# Side-chain changes in a minibinder against a C-CAP/cofactor C-like domain

The starting design was a helical minibinder of 79 residues, with its second and third helices lying across strands and loops of the target, a C-CAP/cofactor C-like domain-containing protein from Bilateria. All structures and changes in binding described here were computed, and none was checked by experiment.

Target sequence: AGLKKVTDDMKTHKNPTLRQGPKPFKAAAPQTAPKPGKPAVQAPAAAAKKPPVFELQDKRWAIEYQEGNKNIEVADTNLKQTVYAFKCNNCVIKVKNKLNSITLDSCKKTAIVFDDVVSSLEFINCQSVQGQVMGKVPTISIDKTDGCLIYLSKDSLDTEIVTAKSSEMNVLVPKDDGDFTEFALPEQFKTTWDGSKFNTVQTDIA

Starting design: GYMTDADKREFRRILRETRPDPTEFAVLFILFLLRAEDNFDAANAGVSRGERRRRKRAFFAEQMRNRAAFQRELDRLNQ

Predicted starting complex, target first:
């Protein structure tokens, strides 16, 4: 595979935007002193972090609480299945087959690469996320998301992109020569009263 | 620029060694773009929202030029 973990050394769990003193405490298991040649066995009292999830739950591929996993691959999907990624950080998710839809919820520094979906790709409550469609996607929804980069394919130029409560959104549109052109999506608007109604225009300040 | 010379050399080495297909290339580029974006974030932490948005557009334009160069190199390797 050409995809090595070229960023394996980048551990960003250490974004302590707010520290309030020590909180994790051990969950101790009783331990006895070992005999000579001992393994010293201690169970720390730290609060357990939620374990990562990657599994098919009925028709939903659940990808949850993943940290730094650059090799998440969903395969053997069908058109009734969905992908739901939740609280993934510093991850790359590849979906190899066609499926109904893909949602990234509360993900950070995470990318999704996929071929075709029947319905939609959604980003909800995300930060610094990316999506690359290699085939077709009817709708891309970007909601409550700051930092979103979308790579369209030649087969997805008619994709509808719906945005709400989001910023730093950019779309890469493929050119005939294989290069991409970047377009920023609107995020700032000015509303004024004209004497009879309100008029809203986007501000063209990049 | 924001993608370092060391990262560009590593990218080119991986192209030579693995000859990625289009989807593998897309994922590979995303991995290196994430590194470049970290560099952008660090260098621009104190700028206003408007200025940051303008700089981010230039950043992406730069990275797409890098992507095009990597694609051309892969095409040459596959000849």
């Amino acid at each position: 595979a050409g995809l090595k973990k070229v960023t394996d050394d980048m551990k960003t769990h250490k974004n302590p935007t707010l520290r309030q003193g020590p909180k994790p405490f051990k969950a101790a298991a009783p331990q006895t002193a070992p005999k000579p040649g001992k393994p010293a066995v201690q169970a720390p009292a730290a609060a357990a972090k939620k374990p990562p999830v990657f599994e098919l739950q009925d028709k939903r591929w659940a990808i949850e609480y993943q940290e730094g996993n650059k090799n998440i691959e969903v395969a053997d999907t069908n058109l009734k299945q969905t992908v739901y990624a939740f609280k993934c950080n510093n991850c790359v998710i590849k979906v190899k087959n066609k499926l109904n839809s893909i949602t990234l919820d509360s993900c950070k520094k995470t990318a999704i690469v996929f071929d075709d979906v029947v319905s939609s790709l959604e980003f909800i409550n995300c930060q610094s996320v990316q999506g690359q469609v290699m085939g077709k996607v009817p709708t891309i929804s970007i909601d409550k998301t700051d930092g979103c980069l979308i790579y369209l394919s030649k087969d997805s130029l008619d994709t509808e992109i719906v945005t709400a409560k989001s910023s730093e959104m950019n779309v890469l549109v493929p050119k005939d020569d294989g290069d991409f052109t970047e377009f920023a999506l609107p995020e700032q608007f000015k509303t004024t009263w004209d004497g009879s109604k309100f008029n809203t225009v986007q501000t063209d300040i990049a | 620029g924001y993608m370092t010379d060391a990262d560009k050399r590593e990218f080119r080495r991986i192209l030579r060694e693995t000859r990625p297909d289009p989807t593998e290339f897309a994922v590979l580029f995303i991995l290196f773009l994430l590194r470049a974006e970290d560099n952008f974030d660090a260098a621009n932490a104190g700028v206003s929202r408007g200025e940051r948005r303008r700089r981010k557009r230039a950043f992406f334009a730069e990275q797409m030029r890098n992507r095009a160069a990597f694609q051309r190199e892969l095409d040459r390797l596959n000849q």

On binder helix 2, Val27, Ile30 and Leu31 covered a largely nonpolar target patch including Val92, Ala111, Val113 and Tyr151, while Asp38 and Asp41 paired with target Lys109. On helix 3, Arg52 and Lys56 formed salt bridges with target Glu168, as did Arg53 with target Glu187. Farther along, Phe60, Met64 and Arg67 rested on a surface including target Leu149, Leu172 and Phe180. Each step was made on the running best and compared with it.

## 1. Pro22 to Ala

Binder Pro22, in helix 2, only grazed target Met134. Changing it to Ala was predicted to be neutral, so the starting design remained the running best. Alanine made the same marginal contact, suggesting that neither side chain contributed much.

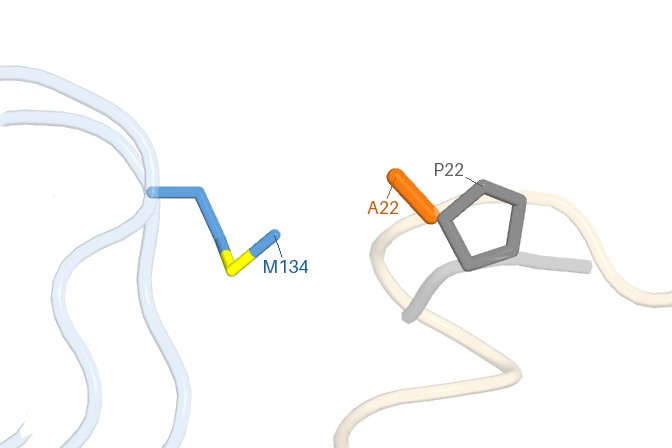
Pro22 to Ala near target Met134, with the old side chain gray, the new one orange and the target residue blue. Each close-up shows one of several predicted models, with close polar atoms joined by dashes; the discussion ignores those that don't recur across predictions.

## 2. Met64 to Gly

Binder Met64, in helix 3, lay against target Leu172 and Phe180. With Gly in its place the modelled interaction got stronger, and this variant became the running best.

Glycine made little contact, but the binder shifted: its Phe29 met target Tyr151, its Ile30 reached target Gln132, and its Arg57 formed a salt bridge with target Glu182. Removing bulk may have let the helices settle differently, a benefit that could depend on the neighboring side chains.

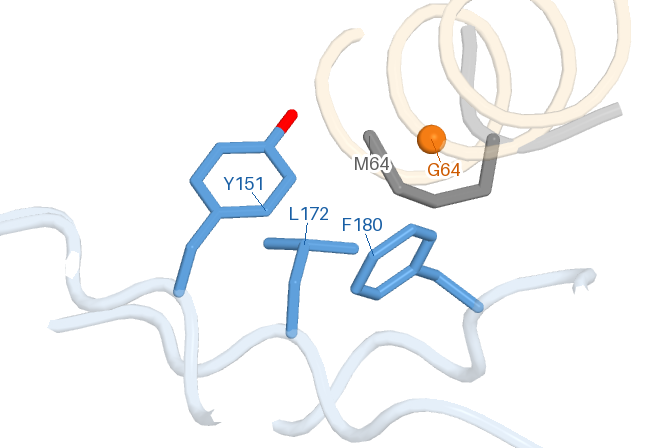
Met64 to Gly, with target Tyr151, Leu172 and Phe180.

## 3. Ala26 to His and Gln63 to Ile

Binder Ala26 sat against target Met134, and binder Gln63 brushed target Tyr151. Replacing them with His and Ile was strongly disfavored by the calculation, and neither change was kept.

His26 hydrogen-bonded to target Gln132, while Ile63 stayed peripheral. The binder moved, however, and its Phe29 and Arg57 lost their packing. The larger histidine may have displaced helix 2, although the changes were not tested separately.

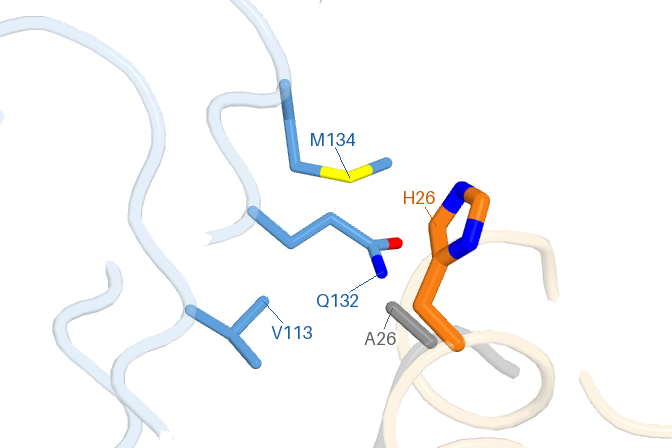
Ala26 to His, with target Val113, Gln132 and Met134.

## 4. Gly50 to Met and Ala61 to Arg

In binder helix 3, Gly50 had no steady partner and Ala61 lightly touched target Glu182. Together, Met50 and Arg61 were predicted to boost binding, and both were carried forward.

Arg61 lay along Glu182 and formed a salt bridge with it, whereas Met50 just reached target Gln188. The new charge pair seemed the likelier explanation, but no variant isolated it.

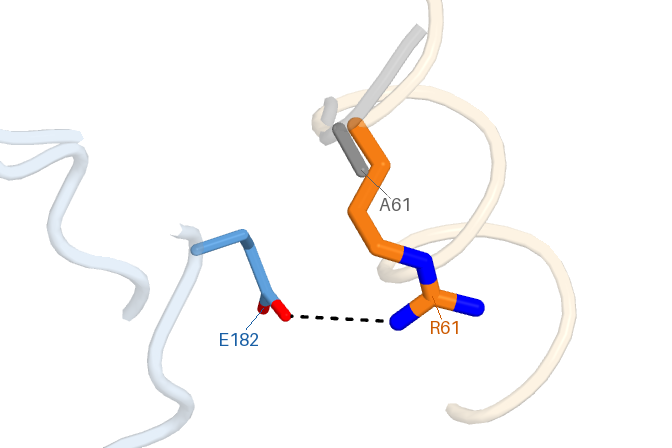
Ala61 to Arg beside target Glu182.

## 5. Ala68 to Ser

Binder Ala68, in helix 3, rested on target Asp179. Serine left the modelled interaction essentially unchanged and was not adopted. It added hydrogen bonds to Asp179 and the backbone of target Gly178, but these may only have replaced bonds to water.

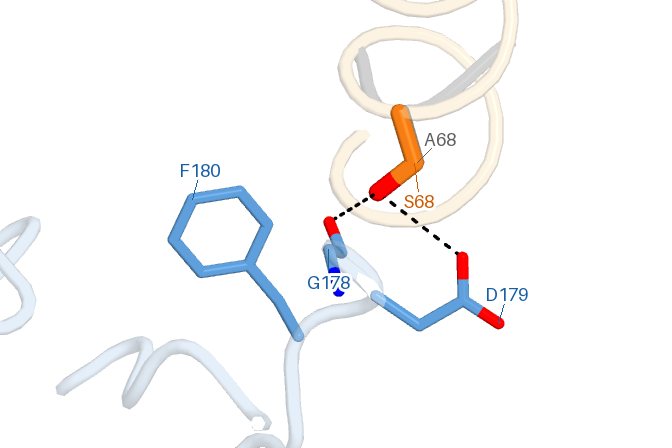
Ala68 to Ser, with target Gly178, Asp179 and Phe180.

## 6. Arg57 to Gln

Binder Arg57, in helix 3, lay across target Glu182 and Ala184, forming a salt bridge with the glutamate. The change to Gln was predicted to weaken binding greatly, so arginine stayed. Glutamine still touched both residues but could not pair charges, which pointed to the salt bridge as the important feature.

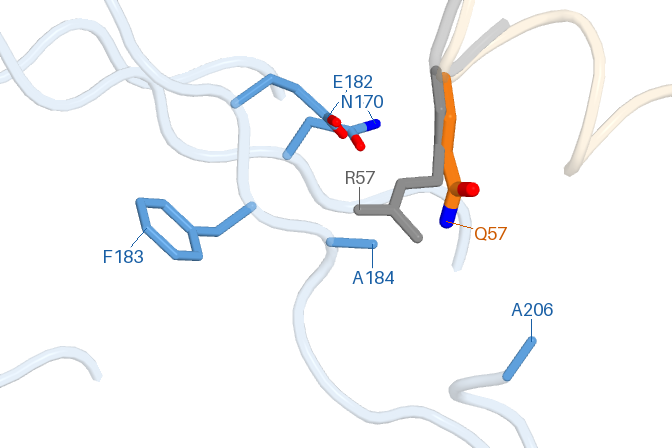
Arg57 to Gln, with target Asn170, Glu182 and Ala184.

## 7. Arg57 to Val

The same arginine, paired with target Glu182, was next replaced by Val. The modelled interaction became much weaker, and the change was dropped. Valine scarcely reached target Asn170 and Glu182, and binder Arg61 lost its packing against the glutamate. A short, uncharged side chain apparently offered neither the reach nor the charge for this site.

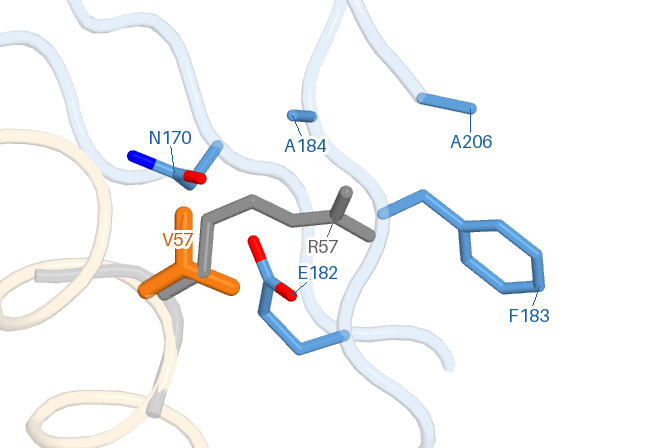
Arg57 to Val, with target Asn170, Glu182 and Ala184.

## 8. Leu34 to Met

Binder Leu34, in helix 2, made only glancing contact with target Lys70 and Gln130. Methionine was favored by the calculation and joined the running best. It settled against target Lys70 and Val92, probably because its longer, unbranched chain could reach nonpolar surface that leucine could not.

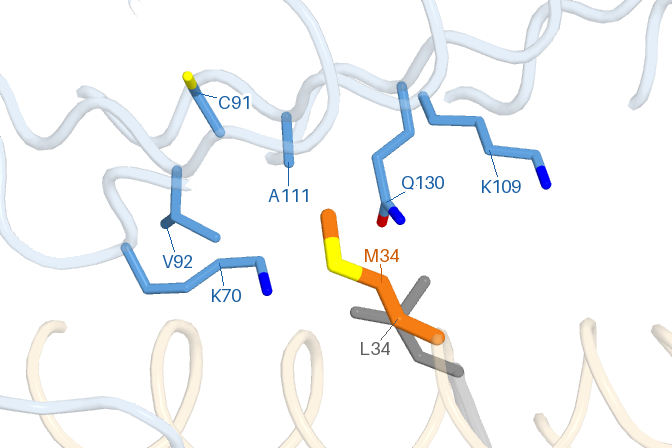
Leu34 to Met, with target Lys70, Val92 and Gln130.

## 9. Leu33 to Tyr

The adjacent binder residue, Leu33, skimmed target Gln130 and Leu149. Tyrosine here was predicted to diminish binding and was set aside. The ring made fuller contact with both residues as the binder shifted, so the contacts did not explain the loss.

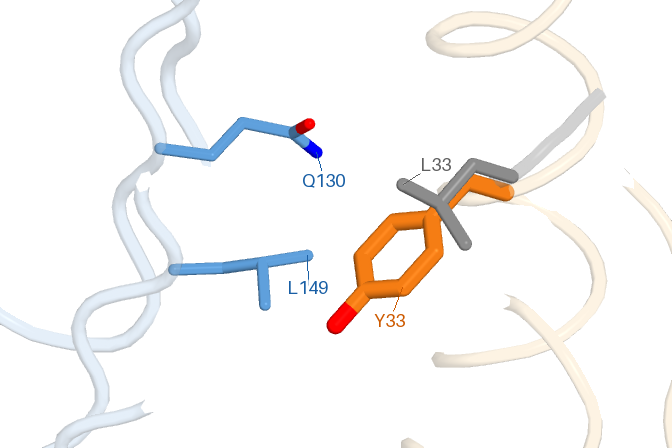
Leu33 to Tyr, with target Gln130 and Leu149.

## 10. Phe60 to Ala

Binder Phe60, in helix 3, covered target Leu149 and Asn170. Trimming it to Ala was predicted to be neutral, and the running best kept Phe.

Ala60 retained only Asn170, but binder Leu33 closed onto target Gln130 and Leu149, and binder Arg52 onto target Glu168. These contacts may have compensated for the missing ring.

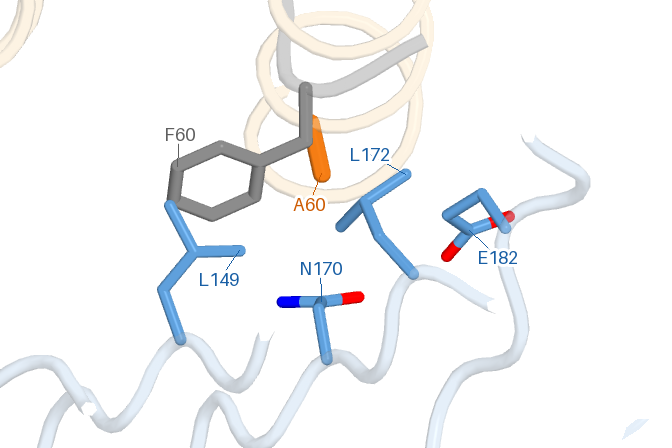
Phe60 to Ala, with target Leu149, Asn170, Leu172 and Glu182.

## 11. Leu31 to Ile and Arg57 to Gln

Binder Leu31 leaned on target Lys70. Binder Arg57, besides contacting target Glu182 and Ala184, now hydrogen-bonded to the backbone of target Ala206. Introducing Ile31 and Gln57 was predicted to be highly deleterious, and both were discarded.

Ile31 kept its partner, but Gln57 lost the salt bridge and the hydrogen bond. A new salt bridge from binder Arg49 to target Glu187 did not offset this. Given step 6, Gln57 could have accounted for the whole loss.

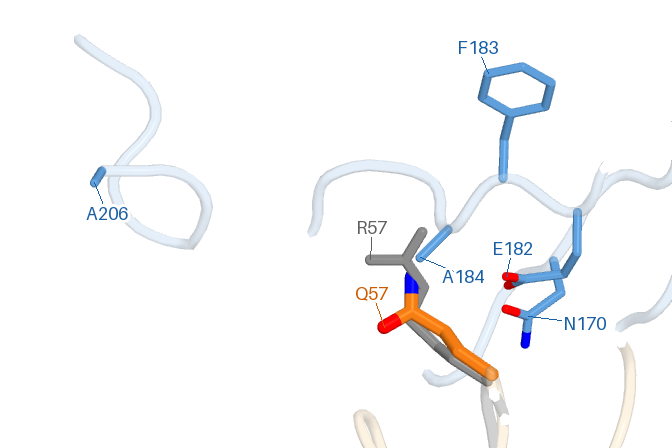
Arg57 to Gln, with target Glu182, Ala184 and Ala206.

## 12. Arg49 to Ala and Arg53 to Leu

In binder helix 3, Arg49 hardly reached target Glu187, whereas Arg53 formed a salt bridge with it and a hydrogen bond to the backbone of target Leu185. With Ala49 and Leu53 the modelled interaction got far weaker, so both arginines were retained.

Ala49 had no lasting contact, and Leu53 merely rested on target Glu168. Removing positive charge beside these acidic loop residues was the likely cost, though each change's share remained unknown.

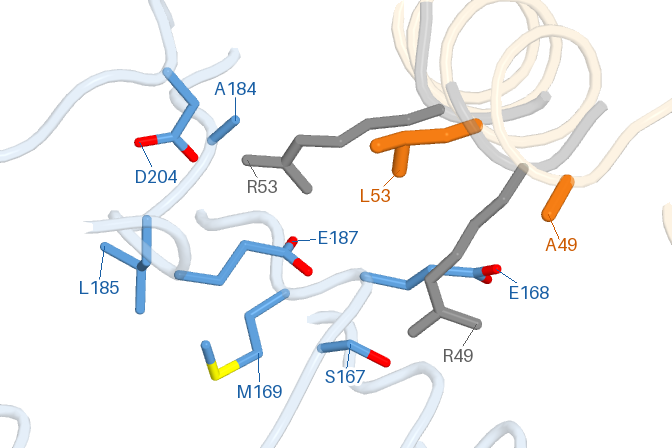
Arg53 to Leu and Arg49 to Ala, with target Glu168, Leu185, Glu187 and Asp204.

## 13. Met34 to Gln and Arg49 to Leu

Binder Met34 lay on target Lys70 and Val92, and binder Arg49 was at the fringe of target Glu187. The calculation disfavored changing them to Gln and Leu, leaving the running best as it was.

Gln34 hydrogen-bonded to target Lys70 and Gln130 and the backbones of target Cys91 and Lys109, while Leu49 found no partner. Binder Phe29 and Ile30 lost packing. The new bonds may not have repaid the cost of stripping water from an amide, although Leu49 could also have contributed.

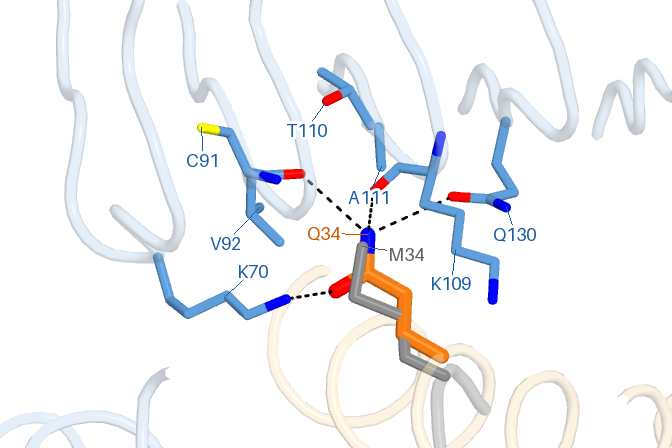
Met34 to Gln, with target Lys70, Cys91, Val92, Lys109 and Gln130.

## 14. Thr18 to Ser and Val27 to Ile

Binder Thr18, in helix 1, made no consistent target contact, while Val27, in helix 2, touched target Lys94 and Val113. Ser18 and Ile27 together made little difference to predicted binding and were not kept. Serine stayed off the interface, and isoleucine retained only Lys94. Both changes were conservative, which may explain the tolerance.

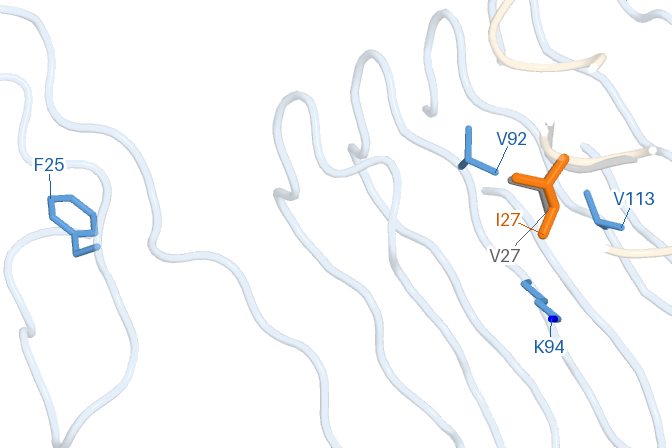
Val27 to Ile, with target Val92, Lys94 and Val113.

## 15. Leu28 to Tyr and Ile30 to Leu

In binder helix 2, Leu28 lacked a regular partner, while Ile30 nestled among target Ala111, Val113, Gln130 and Gln132. Tyr28 with Leu30 was predicted to diminish binding sharply, and the pair was rejected.

Tyr28 gained no stable contact. Leu30 exchanged Val113 and Gln132 for target Val92, and binder Phe29 left target Tyr151. Isoleucine's branching may have fitted this surface better, but an effect of Tyr28 could not be excluded.

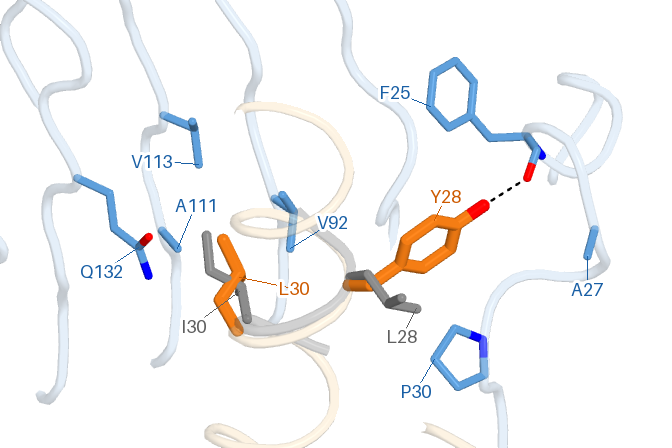
Ile30 to Leu and Leu28 to Tyr, with target Val92, Ala111, Val113 and Gln132.

## 16. Arg67 to Ile

Binder Arg67, in helix 3, hydrogen-bonded to target Gln132 and lay against target Tyr151 and Phe180. Isoleucine was predicted to weaken binding and was not taken forward. It kept only Phe180, and binder Ile30 also lost Gln132. Arginine's length and polar tip probably let it span residues that isoleucine could not.

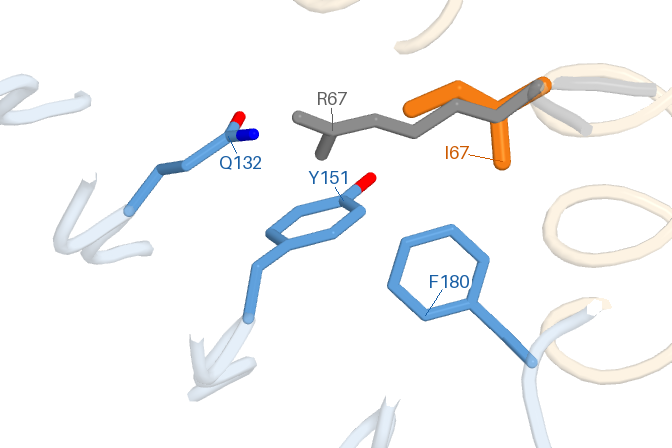
Arg67 to Ile, with target Gln132, Tyr151 and Phe180.

## 17. Phe60 to Ile and Gly64 to Met

Binder Phe60 contacted target Leu149 and Asn170, while binder Gly64 sat loosely over target Tyr151, Leu172 and Phe180. Introducing Ile60 and restoring Met64 was predicted to be beneficial, giving a new running best.

Ile60 kept both partners and added target Glu182, and Met64 engaged all three of its target neighbors. Binder Ile30 replaced Phe29 against Tyr151. Since removing Met64 had been favored in step 2, the positions may have been coupled: one helical turn apart, methionine might fit better beside Ile than beside the bulkier Phe. Ile60 was not tested alone, however.

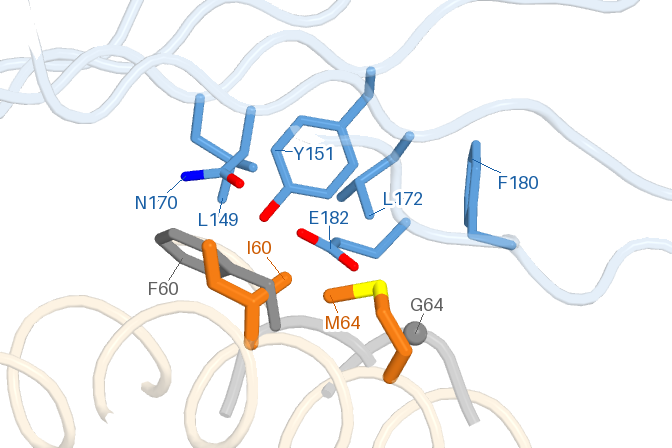
Phe60 to Ile and Gly64 to Met, with target Leu149, Tyr151, Asn170, Leu172, Phe180 and Glu182.

## 18. Ile60 to Asn

Binder Ile60 sat against target Leu149, Asn170 and Glu182. Asparagine made the modelled interaction much weaker, so Ile stayed. Asn60 hydrogen-bonded to Glu182 but lost the other two partners. Because Ala had been tolerated here, albeit beside Gly64, polarity near Leu149 seemed a likelier problem than size.

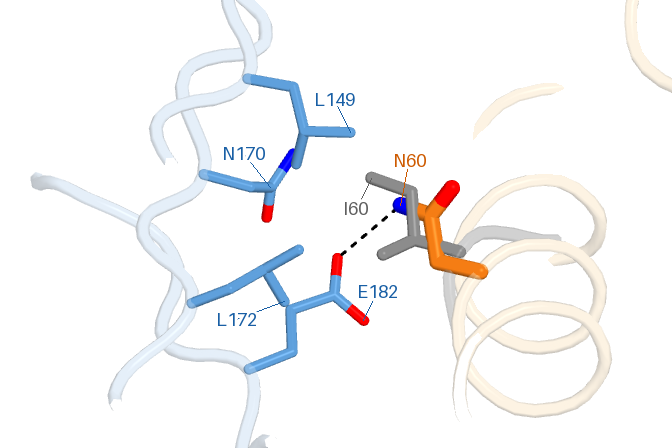
Ile60 to Asn, with target Leu149, Asn170, Leu172 and Glu182.

## What the predictions favored

The best design overall came from step 17. It carried Met34, Met50, Ile60 and Arg61, with Met64 as at the start. Its interface was modelled with confidence, and it was predicted to bind far better than the starting design.

Final design: GYMTDADKREFRRILRETRPDPTEFAVLFILFLMRAEDNFDAANAGVSRMERRRRKRAFIREQMRNRAAFQRELDRLNQ

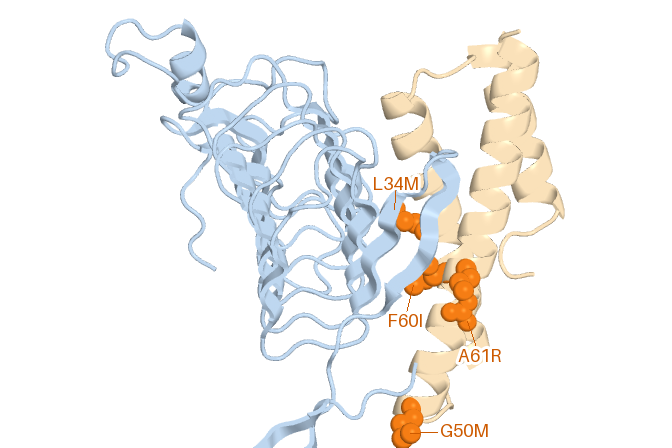
The final complex, with the target pale blue, the binder pale orange and side chains that differ from the start as orange spheres.

On binder helix 3, the predictions favored long, positive side chains facing the target's acidic residues. The clearest case was Arg57 at target Glu182, while paired changes supported Arg61 at the same glutamate and Arg53 at target Glu187. Binder position 60 did best with a nonpolar residue, particularly Ile combined with Met64 over target Tyr151, Leu172 and Phe180, and Arg was preferred to Ile at 67.

On helix 2, they favored flexible, nonpolar Met34 against target Lys70 and Val92, and probably Ile30 and a small residue at 26. Binder Asp38 and Asp41 paired with target Lys109, and binder Arg52 and Lys56 with target Glu168, though none was varied. The calculations argued against removing the interface arginines, placing tyrosine at 33, or trading nonpolar contact for hydrogen bonds at 60 and perhaps 34.